The starting design was an 81-residue minibinder that sat with its first and third helices against a SUF system NifU family Fe-S cluster assembly protein from the Terrabacteria group. Every structure and effect described here was predicted, and none came from a binding experiment.

Target sequence: MPDRDLEDLYRAILLDHYRNPRRRGRLDGEGVVSADGANPLCGDEITVDLRLDSQGRVVEATFEGTGCSISQASASLMMEYVEGGSAERAQAGVATFQEMMTSGEAPADFGDIEALAGVARFPVRVKCASLGWKTLEQALQVAGRGETRAAGRVTTDERSSGDE

Starting binder: GARLRQVLFVAALVFAAPPDPDNMSPAEAELYAEERDRGLREFVRELERRGLDRMSDAEVEALMIRIEREIHRRYREAARQ

A model of the two together, with the target as the first chain:
Amino acid sequence: MPDRDLEDLYRAILLDHYRNPRRRGRLDGEGVVSADGANPLCGDEITVDLRLDSQGRVVEATFEGTGCSISQASASLMMEYVEGGSAERAQAGVATFQEMMTSGEAPADFGDIEALAGVARFPVRVKCASLGWKTLEQALQVAGRGETRAAGRVTTDERSSGDE
Amino acid sequence: GARLRQVLFVAALVFAAPPDPDNMSPAEAELYAEERDRGLREFVRELERRGLDRMSDAEVEALMIRIEREIHRRYREAARQ
Repeated sequence: MPDRDLEDLYRAILLDHYRNPRRRGRLDGEGVVSADGANPLCGDEITVDLRLDSQGRVVEATFEGTGCSISQASASLMMEYVEGGSAERAQAGVATFQEMMTSGEAPADFGDIEALAGVARFPVRVKCASLGWKTLEQALQVAGRGETRAAGRVTTDERSSGDE
Repeated sequence: GARLRQVLFVAALVFAAPPDPDNMSPAEAELYAEERDRGLREFVRELERRGLDRMSDAEVEALMIRIEREIHRRYREAARQ
């Protein structure tokens, strides 16, 4: 019963985030950095906007896009994870999420994001779940360079995009 | 087993998303739910027919993608009625 109850809970969490996405929208103005990402296999698209203060904290975050339930739910969970924290914490979350998608096991204290661990078995769905996080990573790199928008689009399809 | 439960968990998420979720009437939502449920039954039937133990994860994923496309195609066709 516990394993079935846990899977039911995880499904409910992910469907709630899909149907009621947190922080869906766009940001503009001072302190905002943006990045775009796409999953060419399934046509998922996302824009991630972060507003950073002078101390490098993510004081506001939004995403907008289209895609499958997994990509949208993952982006919604990501927003809850990064808002109010440091850019360093956000970067650590990217690395942690990537590790979870590789191992299939959630780390301690990853909150509701652990509901996505079961996706790791299916590479196409890993790309869906990872799209937002890779786009977040690009936005953080843009901010580290003192810029406001990433050149080009992040893709989840290839690690070496030049070989596409 | 645990593999079947994981496969069905992922399929339920994949099949949950209609092609245009933001502009659906209650009637369209009900129609999608019917096609989603039909697609899930077809997915389970194919897993039983082919034997999940004899399928790679890549083969299971390809089947899931095909069924998702069929759900969307049948929904769009029915919604145009």

Along binder helix 1, F9 lay against the target's Y10 and R11, and L13 against its L14, L15 and I70. Binder residues V7, V10, V60 and M64 gathered around target F122. On helix 3, D57 and E68 formed salt bridges with the target's R121 and R125 respectively, while E61 hydrogen bonded to the target backbone at V124 and R125.

## Mutant 1: E61->H

With E61->H in helix 3, the modelled interaction got much weaker. Histidine still touched target F122 and V124 and made a hydrogen bond to R125, but glutamate's bonds to the backbone of V124 and R125 were gone. A carboxylate can accept hydrogen bonds from neighbouring backbone NH groups, an arrangement the ring probably could not copy.

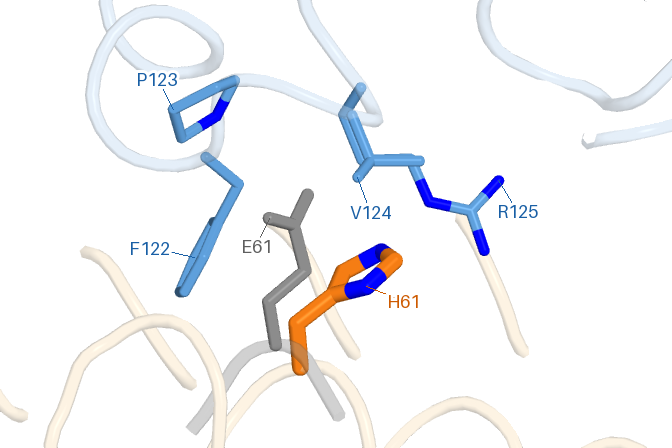
E61->H, with the old side chain in gray, the new one in orange, and target F122, P123, V124 and R125 in blue. Each close-up shows one of several predicted models, with close polar atoms joined by dashes; only those that persist from model to model count as bonds in the text.

## Mutant 2: A16->N

The helix 1 substitution A16->N weakened the modelled interaction, so the starting design remained the current lead. Alanine had only grazed target L15 and Y18. Asparagine pressed against L15, and binder R3 lost its packing against target R121. Placing a polar amide beside a leucine may have cost more than the contact returned.

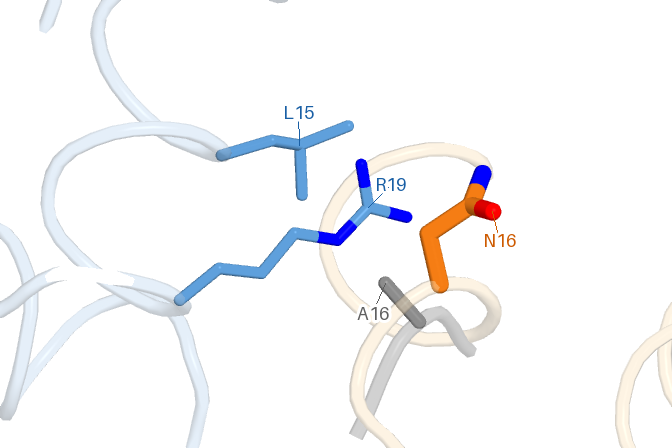
A16->N beside target L15 and R19.

## Mutant 3: D57->Y

D57->Y in helix 3 made the modelled interaction stronger, and this mutant became the current lead. Tyrosine gave up the salt bridge to target R121 but stayed against that residue and also reached F122, plausibly a good setting for an aromatic ring. Elsewhere, binder E61 gained a salt bridge with target R125. Target R121 lost a hydrogen bond from binder Q6, along with its like-charge encounter with binder R3.

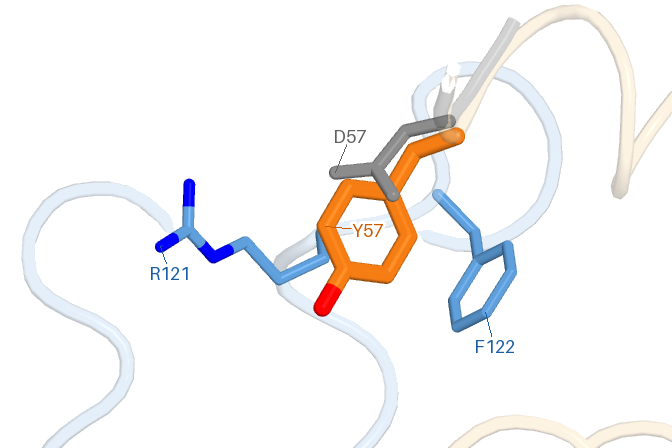
D57->Y with target R121 and F122.

## Mutant 4: F9->Y and E61->M

Pairing F9->Y with E61->M left the modelled interaction far weaker. The binder could not be placed reliably, so there were no new contacts to read. Methionine cannot reproduce glutamate's polar bonds to target V124 and R125, though the hydroxyl added at binder position 9 may also have mattered.

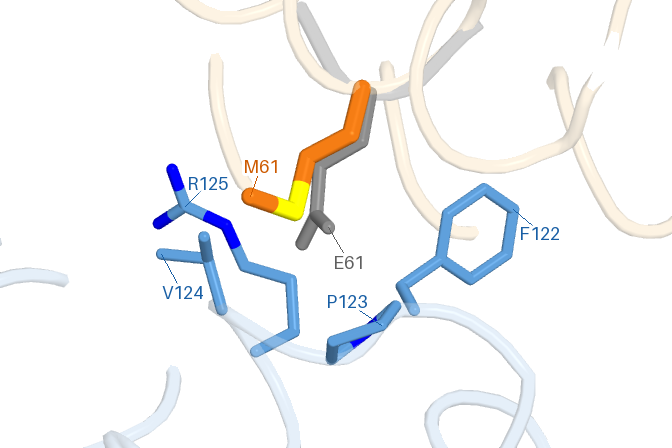
E61->M laid onto the earlier design's pose, with target F122, P123, V124 and R125.

## Mutant 5: V10->I

The modelled interaction got weaker with V10->I in helix 1. Both side chains contacted target V119 and F122, while the salt bridge to target R125 passed from binder E61 to E68. The extra carbon may have crowded a snug site, but the contacts gave no clear explanation.

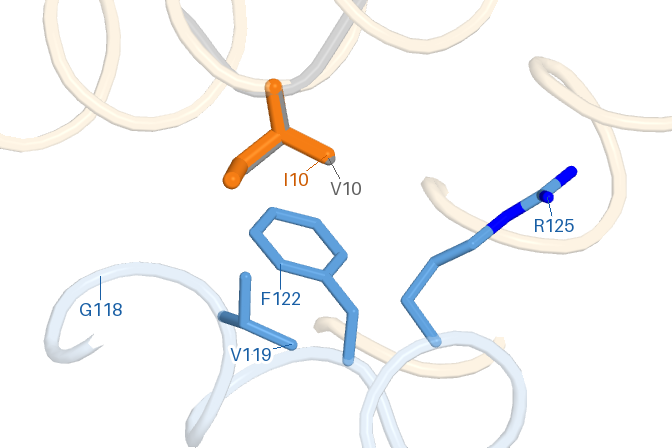
V10->I among target G118, V119, F122 and R125.

## Mutant 6: F9->K and A16->F

Together, F9->K and A16->F in helix 1 weakened the modelled interaction sharply, leaving no trustworthy pose. Lysine replaced the ring that had rested on target Y10 and R11, and its charge could have repelled that arginine. Phenylalanine added bulk where alanine had skimmed target L15 and Y18. Either could have been responsible.

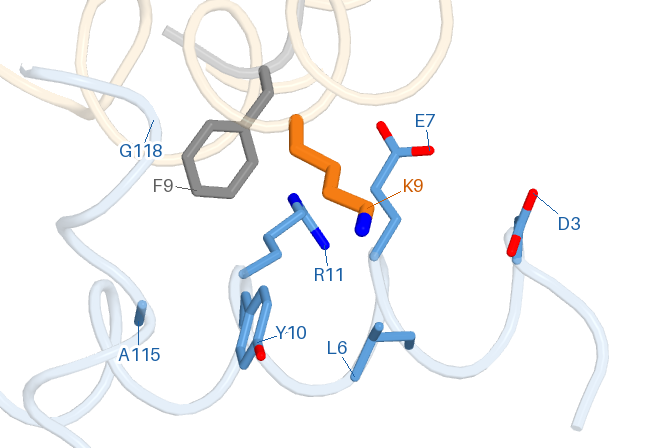
F9->K with nearby target residues including E7, Y10 and R11.

## Mutant 7: E61->I

E61->I alone gave a much weaker modelled interaction. Glutamate had held the target backbone at V124 and R125 and paired with R125's charge. Isoleucine can do neither, which probably explained why no dependable binding position emerged.

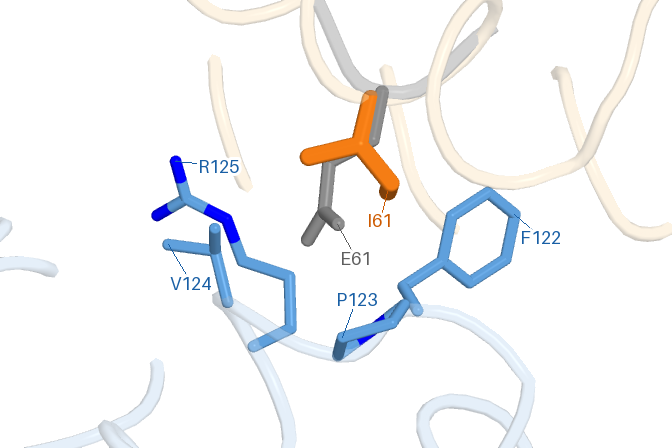
E61->I overlaid on the earlier design's pose, near target F122, P123, V124 and R125.

## Mutant 8: A12->I and A17->S

Combining A12->I with A17->S strengthened the modelled interaction, and both entered the current lead. In helix 1, isoleucine settled against target R11, which alanine had scarcely reached. In the following loop, serine exchanged alanine's packing with target Y18 and S69 for contact with C68 and a hydrogen bond to the S69 backbone. Binder V60 also met target F122, and E68 replaced E61 in the salt bridge to target R125. Both substitutions looked useful, but their effects could not be separated.

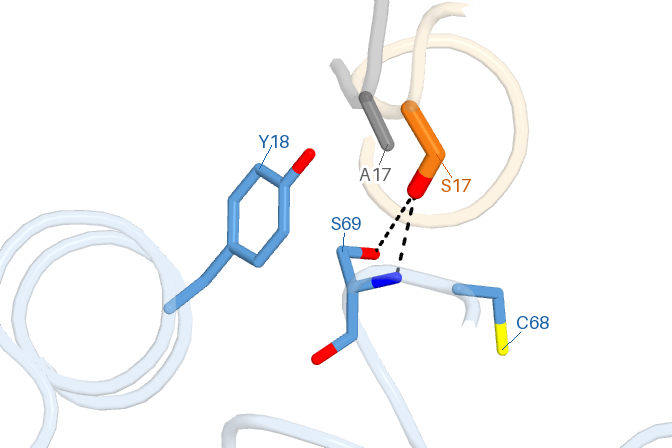
A17->S beside target Y18, C68 and S69.

## Mutant 9: F9->I and Y57->L

After F9->I and Y57->L, the modelled interaction was far weaker and the binder's placement uncertain. One lost ring had lain against target Y10 and R11, the other against R121 and F122. Each patch pairs an aromatic residue with an arginine and may prefer a flat partner to a branched one, although neither substitution was tested alone.

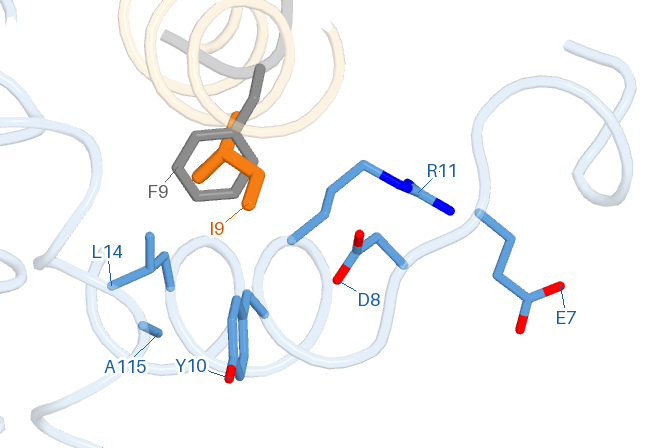
F9->I with surrounding target residues including Y10, R11 and L14.

## Mutant 10: S17->D and E61->Q

S17->D with E61->Q greatly weakened the modelled interaction, and no convincing complex emerged. Aspartate brought a charge to the loop position that had fitted against target C68 and S69. Glutamine kept glutamate's size but removed the negative charge near target R125. Either change, or both, might have upset the fit.

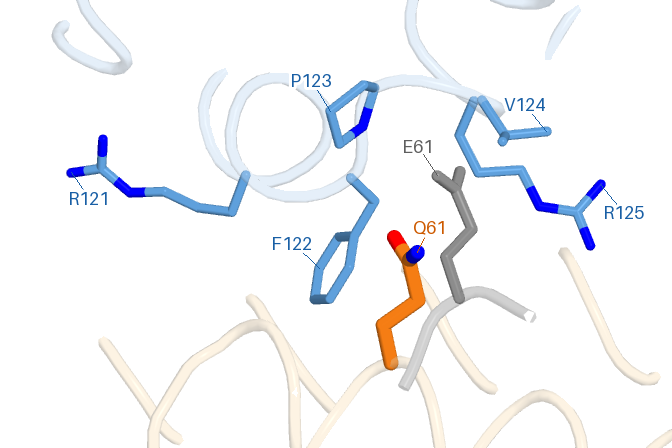
E61->Q with target R121, F122, P123, V124 and R125.

## Mutant 11: L13->P and P18->I

The mutant carrying L13->P and P18->I had a much weaker modelled interaction. Proline kept the backbone hydrogen bond to target S69 and the contact with I70, but lost leucine's reach to L14 and L15. In the loop, isoleucine made a backbone hydrogen bond to target Y18, which the old proline had only brushed. Binder R5 also left target R4. Lost hydrophobic packing and proline's tendency to disturb helices were plausible causes, though the loop change could have contributed.

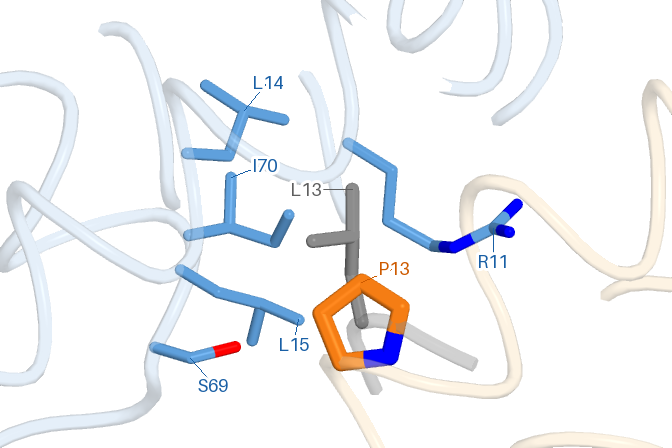
L13->P among target R11, L14, L15, S69 and I70.

## Mutant 12: E61->R

E61->R made the modelled interaction far weaker, with no reliable pose to inspect. Arginine is positive and donates hydrogen bonds, so it was probably a poor match for both the target backbone that glutamate had held and the charge of target R125.

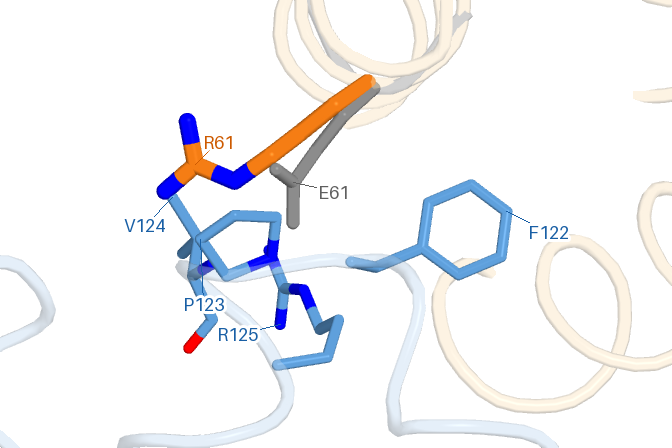
E61->R laid onto the earlier design's pose, beside target F122, P123, V124 and R125.

## Mutant 13: M64->A

Under M64->A in helix 3, the modelled interaction became much weaker. Methionine had leaned on target F122, and with alanine the binder could no longer be positioned with confidence. The long side chain likely completed the hydrophobic cluster around that ring, and may have supported the binder's own fold too.

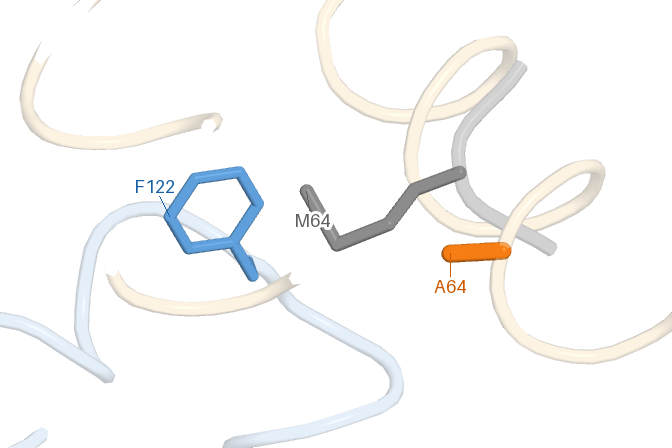
M64->A next to target F122.

## Mutant 14: I12->E and I65->D

I12->E and I65->D together produced a stronger modelled interaction, and both were carried into the current lead. Glutamate kept the packing against target R11 and added a salt bridge to it. In helix 3, aspartate traded isoleucine's contact with target V124 for a salt bridge to R125. That arginine also gained packing from binder V10 and E61 and a salt bridge with E61, while binder V60 left target F122. Matching acids to arginines probably helped, though neither substitution could take sole credit.

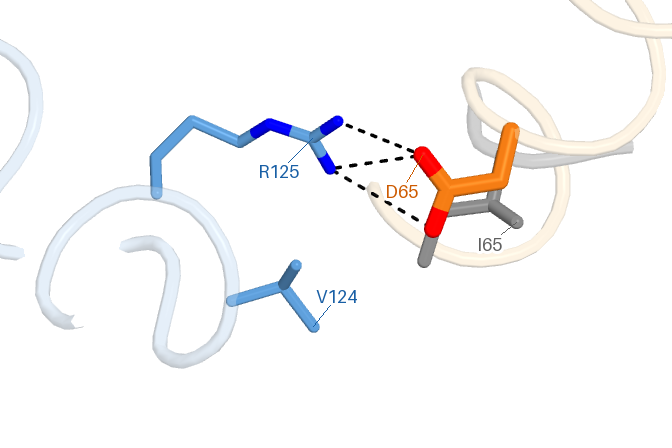
I65->D with target V124 and R125.

## Mutant 15: D65->E

D65->E led to a weaker modelled interaction and was not kept. The salt bridge to target R125 survived, but binder E61 no longer packed against that arginine. With the charge unchanged, the longer side chain may have held R125 in a less favorable position.

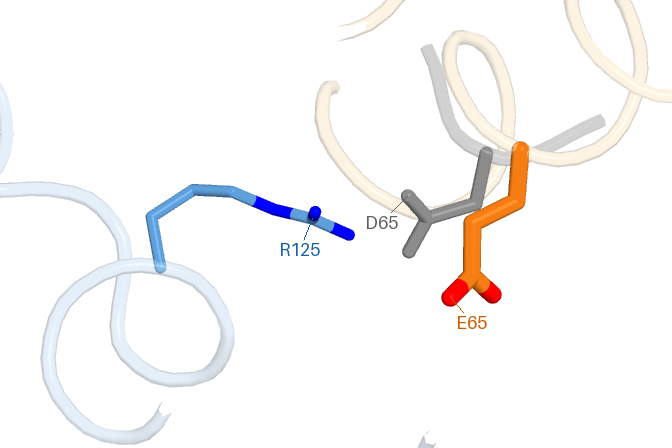
D65->E beside target R125.

## The resulting design

Mutant 14 was the best design overall, with a modelled interaction far stronger than at the start and a confidently predicted interface. It differed from the starting binder by A12->E, A17->S, D57->Y and I65->D.

Final binder: GARLRQVLFVAELVFASPPDPDNMSPAEAELYAEERDRGLREFVRELERRGLDRMSYAEVEALMDRIEREIHRRYREAARQ

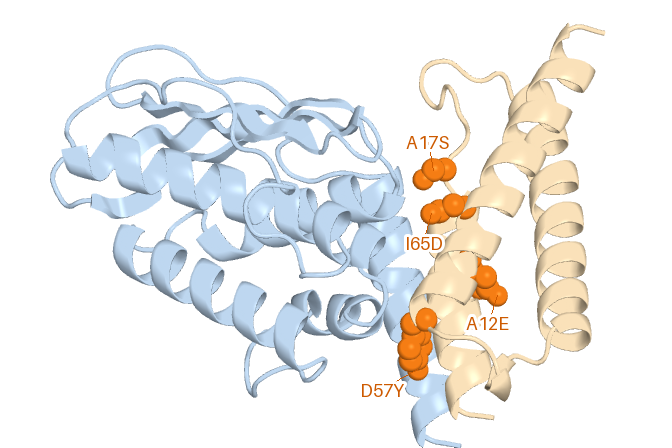
The whole final complex, with the target in pale blue, the binder in pale orange, and side chains that differ from the start as orange spheres.

## What this target wanted

The predictions favored a binder that surrounded target F122 with hydrophobic side chains and met target R125 with acids. That meant valine at binder position 10, methionine at 64, an aromatic tyrosine at 57 and a short aspartate at 65. The clearest preference was for glutamate at 61, bonded to the target backbone: histidine, isoleucine and arginine each greatly weakened the modelled interaction.

Along helix 1 and its loop, the predictions favored phenylalanine at 9, glutamate at 12 facing target R11, leucine at 13 against target L14, L15 and I70, and a small hydrogen-bonding serine at 17. These preferences were less certain, because they came from paired substitutions.

Beyond replacing E61, the predictions argued against trimming M64, enlarging V10, lengthening D65 or putting asparagine at 16. More tentatively, they also disfavored replacing F9, a proline at 13 and a negative charge at 17.